# Nanobody design against protease synthase and sporulation protein PAI 2

The target is protease synthase and sporulation protein PAI 2.

Target sequence: MFVPASFAETDTAKLHEFMRRYSFAVLTTHGADGLTANHLPLLLDAEAGPRGRLFGHMARANPQWRQAGGEALAVFSGPHTYVSPTWYEEEGTVPTWNYVAVHAYGRFQIVEDDDELLEILRRSVATYESTMPAPWSFDDSAASVRGQLKAIVGFHVEITRLEGKWKLNQNHPERRRRRVAEELESRDDADSVAIAELMRQSLE

Starting nanobody, numbered sequentially along the chain: QVQLQESGGGLVQPGGSLRLSCAASGDMSNADALGWYRQSPGKQRELVATILSWGETNHVYSVKGRFTISRENAKNAWYLQMNSLKPEDTGVYYCHALFLFRPSSWGQGTQVTVSS

All structures and outcomes here are computed predictions rather than measurements.

## 1. p.Asn30Asp + p.Ser53Arg

In the nanobody, Asn30 of CDR1 grazes target Arg122, and Ser53 of CDR2 has no stable partner. With both substitutions, predicted binding is improved, and this candidate becomes the parent sequence.

The Asp30 backbone hydrogen-bonds to target Arg122. Arg53 forms a salt bridge with target Glu119, although it also approaches the like-charged Arg122. Nanobody Lys64 loses its salt bridge to target Glu17. The new polar contacts probably outweigh these costs, but neither substitution can be credited alone.

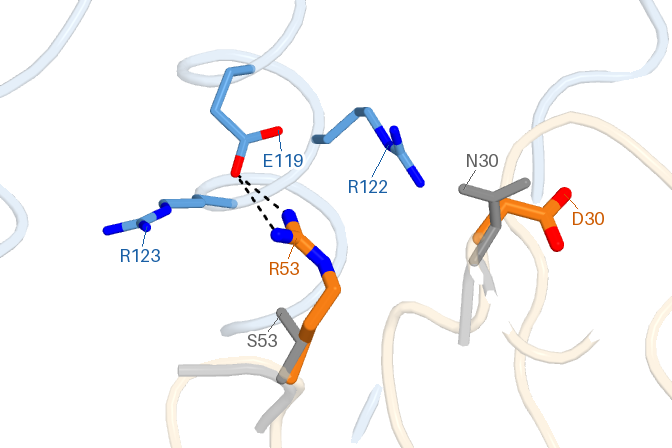
p.Asn30Asp + p.Ser53Arg near target Glu119, Arg122 and Arg123, with old side chains gray, new ones orange and target residues blue. These views use one predicted model apiece and draw its polar contacts as dashes; a bond that most other predictions lack is treated as absent in the text.

## 2. p.Phe101Ser

Phe101 of CDR3 nestles among target Leu118, Arg122, Phe138, Ser141, Ala142 and Val145. Predicted binding is greatly reduced with serine, which is discarded. No reliable complex emerges, probably because a small polar side chain leaves this largely hydrophobic pocket empty.

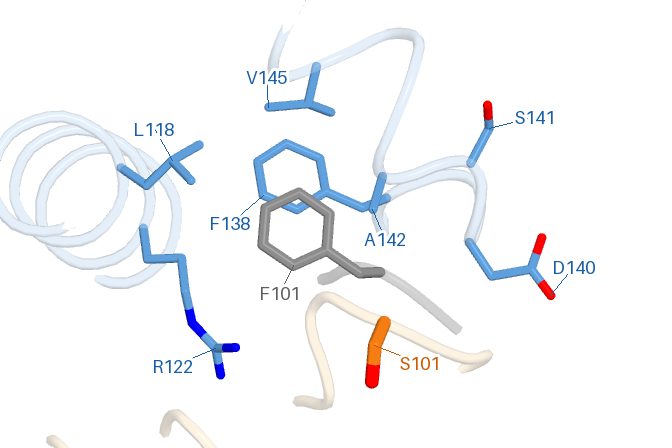
p.Phe101Ser with target Leu118, Arg122, Phe138 and Val145.

## 3. p.Leu100Ile

Leu100 of CDR3 lies against target Arg122, Val125, Ser137 and Phe138, and shares a backbone hydrogen bond with Phe138. Predicted binding is essentially unchanged, so the parent sequence stays.

Isoleucine keeps that bond and trades Ser137 for target Ala126. Nanobody Tyr37 gains contact with target Pro135, and the backbone of nanobody Arg102 bonds to Ser137. The site seems to tolerate another branched aliphatic residue.

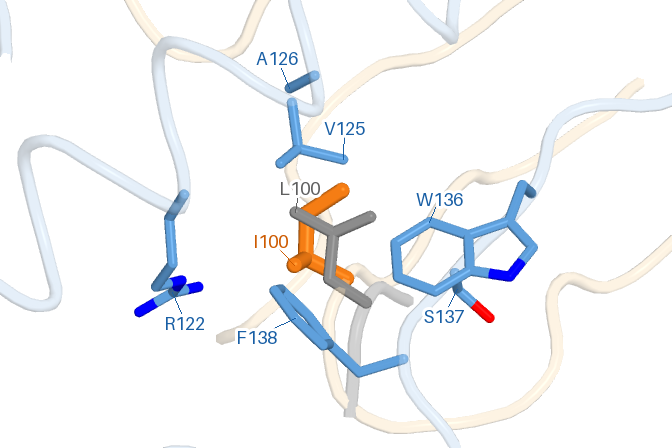
p.Leu100Ile with target Arg122, Val125, Ala126 and Phe138.

## 4. p.Phe101His

Histidine replaces the nanobody phenyl ring seated among target Leu118, Phe138 and Val145. This candidate is a far poorer predicted binder and is dropped. Its placement is uncertain, suggesting that a smaller, polar ring cannot supply the hydrophobic surface the pocket needs.

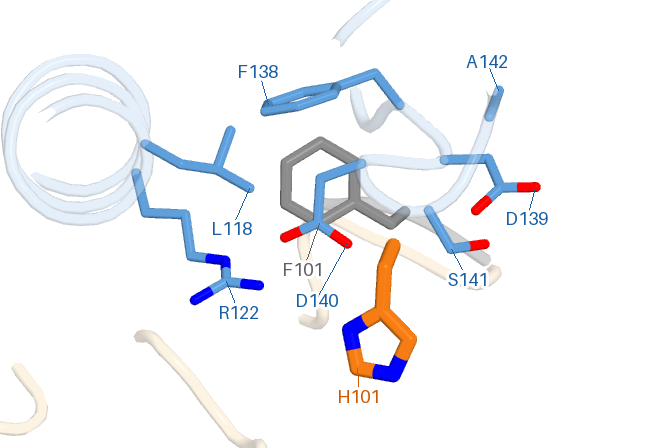
p.Phe101His with target Leu118, Arg122 and Phe138.

## 5. p.Glu56Tyr + p.Leu100His

Glu56 of CDR2 rests against target Arg20 and forms a salt bridge with it, while Leu100 contacts target Val125 and its neighbors. The pair is predicted to weaken binding sharply and is not kept.

No dependable binding arrangement is found. Losing the salt bridge, placing a polar ring against Val125, or both could be responsible.

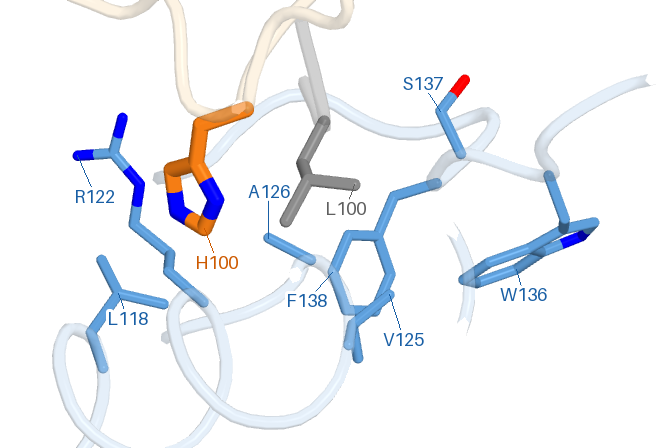
p.Leu100His, overlaid on the parent's pose, with target Arg122, Val125 and Phe138.

## 6. p.Asp32Asn

Asp32 of CDR1 forms a salt bridge with target Arg122. With asparagine, predicted binding is greatly reduced, and aspartate stays. The candidate cannot be placed reliably. Because asparagine is similar in size but neutral, the negative charge appears to be what matters.

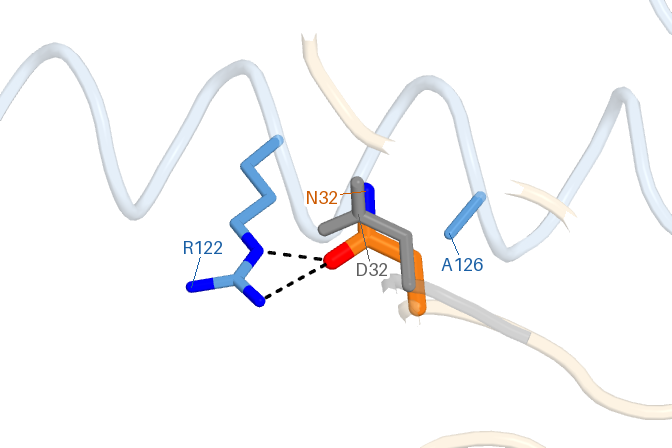
p.Asp32Asn with target Arg122 and Ala126.

## 7. p.Asp32Trp + p.Leu100Met

Nanobody Asp32 and Leu100 both contact target Arg122, one through charge and the other through packing. The result is a much poorer predicted binder, which is set aside.

The complex is uncertain. Tryptophan removes the charge and adds bulk, which may be explanation enough, so methionine's own effect remains unknown.

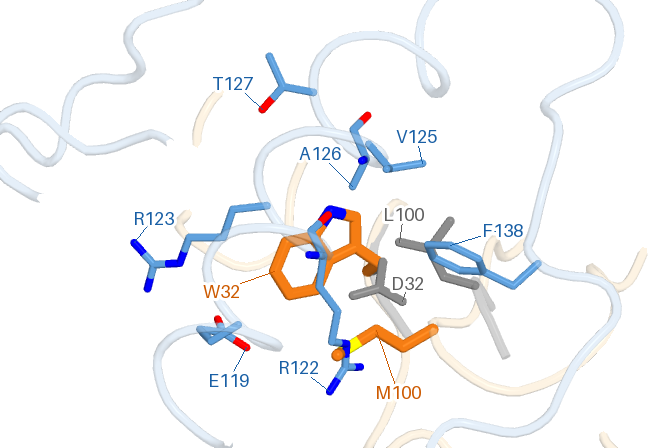
p.Asp32Trp + p.Leu100Met, overlaid on the parent's pose, with target Arg122, Val125 and Phe138.

## 8. p.Ala33Asn

Ala33 of CDR1 only brushes target Ser130. Asparagine is predicted to weaken binding and is not carried forward.

Asn33 nevertheless contacts Ser130 and hydrogen-bonds to the backbone of target Ala126, while nanobody Tyr37 reaches target Pro135. These gains do not explain the decline, although partly burying a polar amide may carry a cost.

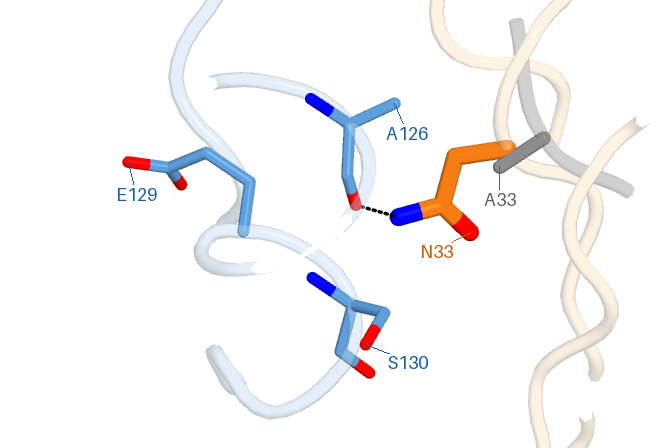
p.Ala33Asn with target Ala126, Glu129 and Ser130.

## 9. p.Asp32Lys + p.Phe101Tyr

Nanobody Asp32 pairs with target Arg122, and Phe101 fills the adjoining pocket. Predicted binding is severely reduced, leaving the parent sequence in place.

No credible complex results. Lysine could repel Arg122, and the tyrosine hydroxyl could suit the pocket poorly, but their effects cannot be separated.

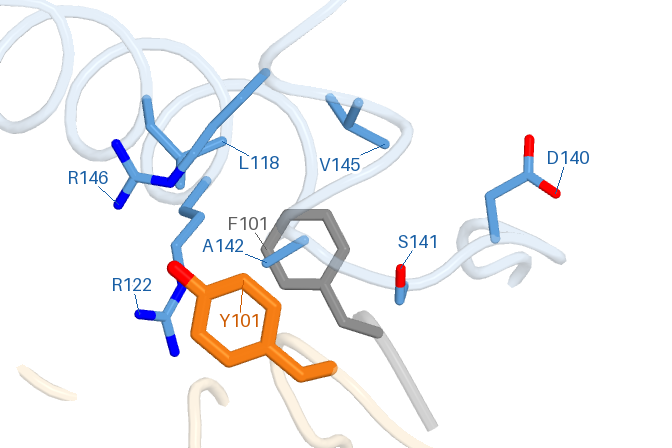
p.Phe101Tyr, overlaid on the parent's pose, with target Leu118, Arg122, Ala142 and Val145.

## 10. p.Asp32Val

Valine replaces the nanobody aspartate that pairs with target Arg122. This substitution is predicted to weaken binding greatly and is rejected. The orientation is again uncertain, plausibly because a nonpolar side chain cannot balance the arginine's charge.

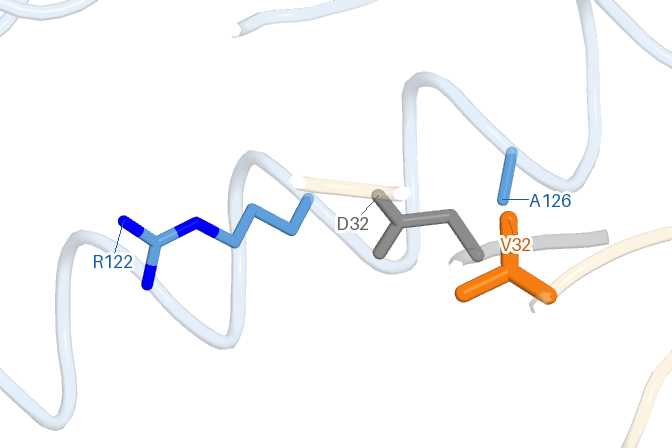
p.Asp32Val with target Arg122 and Ala126.

## 11. p.Asp32Arg

Here arginine replaces nanobody Asp32, the salt-bridge partner of target Arg122. The candidate is a far poorer predicted binder, so Asp32 remains. No trustworthy placement emerges. Repulsion may contribute, but loss of the negative charge is common to every substitution tried here.

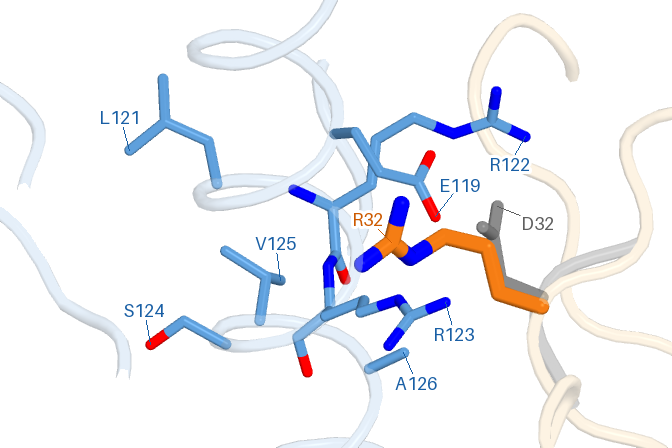
p.Asp32Arg, overlaid on the parent's pose, with target Glu119, Arg122 and Arg123.

## 12. p.Leu98Ile

Leu98 of CDR3 rests on target Pro135. Predicted binding is greatly reduced with isoleucine, and leucine is retained.

The modelled complex is unreliable, and one proline contact hardly explains so large an effect. Branching nearer the backbone may disturb the conformation of CDR3.

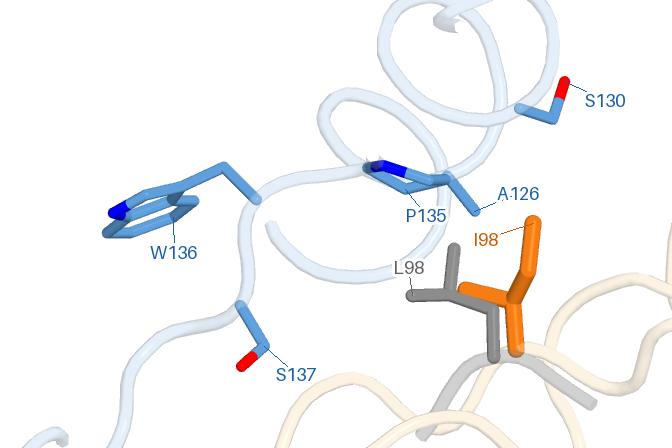
p.Leu98Ile with target Ala126, Ser130 and Pro135.

## 13. p.Leu98Val + p.Leu100Lys

These CDR3 leucines contact target Pro135 and the patch around target Val125, respectively. Together the substitutions are predicted to weaken binding drastically, and both are dropped.

The candidate finds no dependable position. Valine shares isoleucine's branching near the backbone, while lysine could bring positive charge beside target Arg122. Either might be responsible.

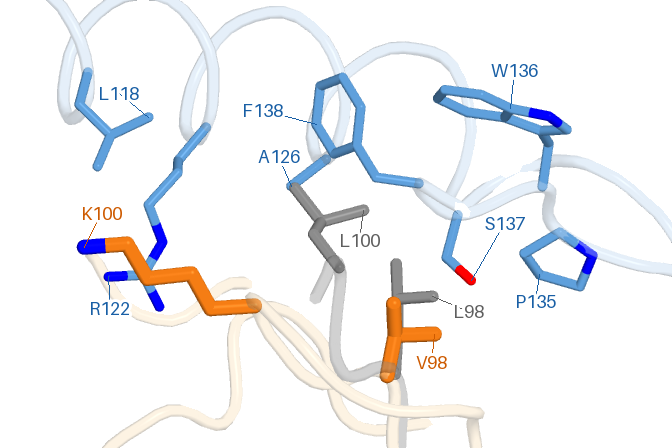
p.Leu98Val + p.Leu100Lys, overlaid on the parent's pose, with target Arg122, Pro135 and Phe138.

## 14. p.Leu100Val

Valine shortens the nanobody side chain touching target Arg122, Val125, Ser137 and Phe138. Predicted binding is improved, making this the new parent sequence.

Val100 preserves the backbone bond to Phe138 and exchanges Ser137 for target Ala126. Nanobody Asp32 and Trp54 now press against Arg122, and Tyr37 meets target Pro135. Isoleucine makes the same direct contacts without a predicted benefit, so valine's smaller size may be what lets neighboring residues settle closer.

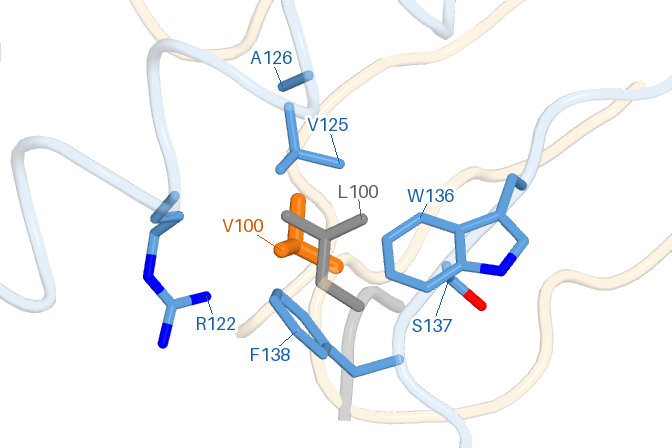
p.Leu100Val with target Arg122, Val125, Ala126 and Phe138.

## 15. p.Phe99His

Phe99 of CDR3 hydrogen-bonds through its backbone to target Ser137. The histidine candidate is a poorer predicted binder and is not adopted.

His99 only grazes Ser137. Nanobody Leu98 shifts from target Ser130 to Pro135, while nanobody Asn58 and Trp106 lose target Thr131 and Pro135, respectively. The phenyl ring may therefore act indirectly, by supporting the loop's shape.

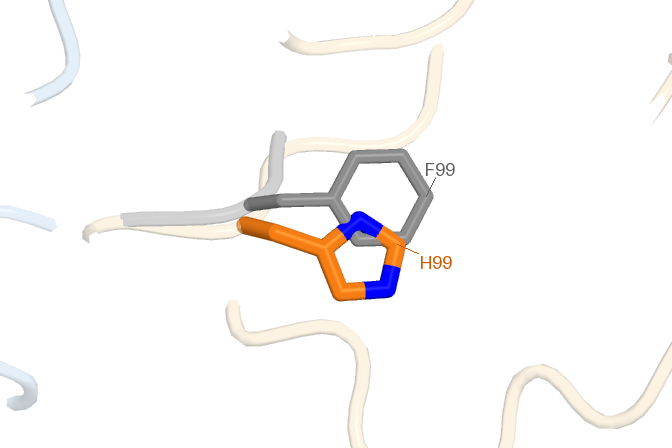
p.Phe99His, with no target residue close enough to be drawn.

## 16. p.Thr50His

Thr50 of CDR2 sits against target Ser130. Predicted binding is reduced with histidine, so threonine stays.

His50 keeps the contact and adds a hydrogen bond to Ser130. However, nanobody Leu52, Trp54 and Asn58 lose contact with target Ala126, Arg122 and Thr131, respectively. The larger ring may hold CDR2 away from the helix, costing more than the bond returns.

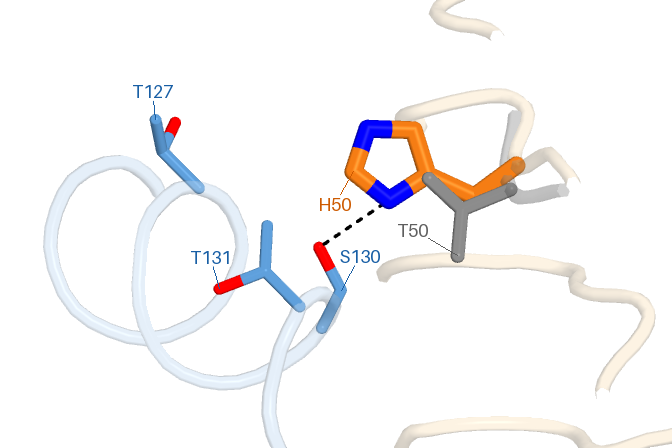
p.Thr50His with target Thr127, Ser130 and Thr131.

## 17. p.Leu52Phe

Leu52 of CDR2 covers target Ala126 and Thr127. Phenylalanine is predicted to strengthen binding, and the candidate becomes the parent sequence.

Phe52 keeps both contacts and extends to target Ser130. In the framework, Gln44 and Arg45 engage target Pro133, and Lys64 regains its salt bridge with target Glu17. Nanobody Tyr37 loses its contacts with target Met132 and Pro133, and Asp32 loses packing against target Arg122 but keeps the salt bridge. The broader ring probably covers the helix better, although the framework shifts may also contribute.

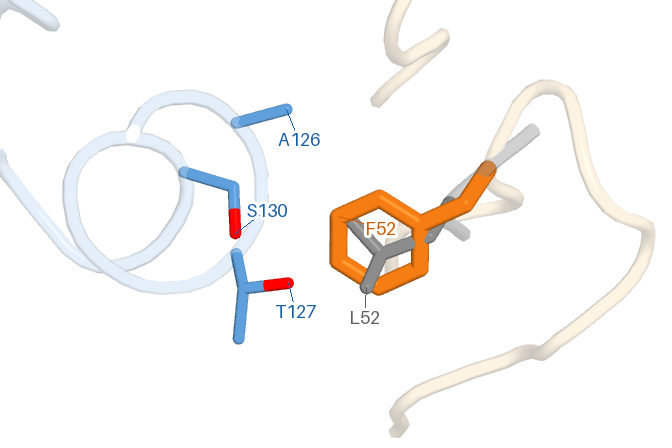
p.Leu52Phe with target Ala126, Thr127 and Ser130.

## What the predictions favor

The best design carries p.Asn30Asp + p.Leu52Phe + p.Ser53Arg + p.Leu100Val. It is a far better predicted binder than the starting nanobody, and its interface is modelled with confidence.

Final sequence: QVQLQESGGGLVQPGGSLRLSCAASGDMSDADALGWYRQSPGKQRELVATIFRWGETNHVYSVKGRFTISRENAKNAWYLQMNSLKPEDTGVYYCHALFVFRPSSWGQGTQVTVSS

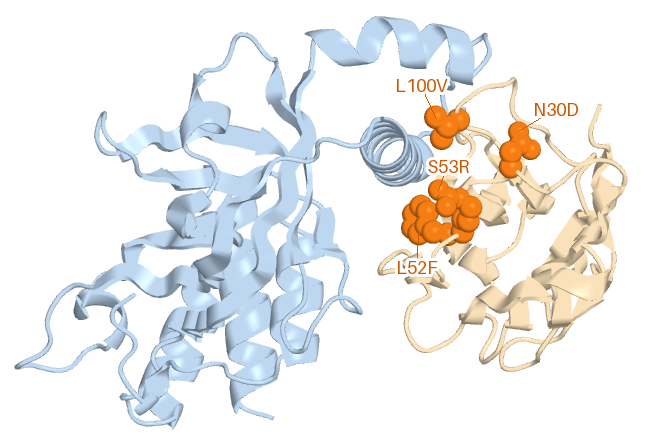
The final complex, with the target pale blue, the nanobody pale orange and the substituted side chains as orange spheres.

The predictions favor a binder that combines charge pairing and hydrophobic packing around target Arg122. Nanobody position 32 needs its negative charge, and position 101 needs a large nonpolar ring for the pocket lined by target Leu118, Phe138 and Val145. Position 100 prefers a compact aliphatic residue, with its backbone bonded to Phe138. Phenylalanine suits positions 52 and 99, and leucine suits position 98.

Around this core, nanobody Arg53, Glu56 and Lys64 pair with target Glu119, Arg20 and Glu17, respectively, and framework residues meet the target's Pro133 and Pro135 loop. Their individual contributions are not isolated.

The predictions disfavor neutral or positive residues at nanobody position 32, small or polar residues at 101, branching near the backbone at 98, and larger polar residues at 33 and 50, even when these add a hydrogen bond.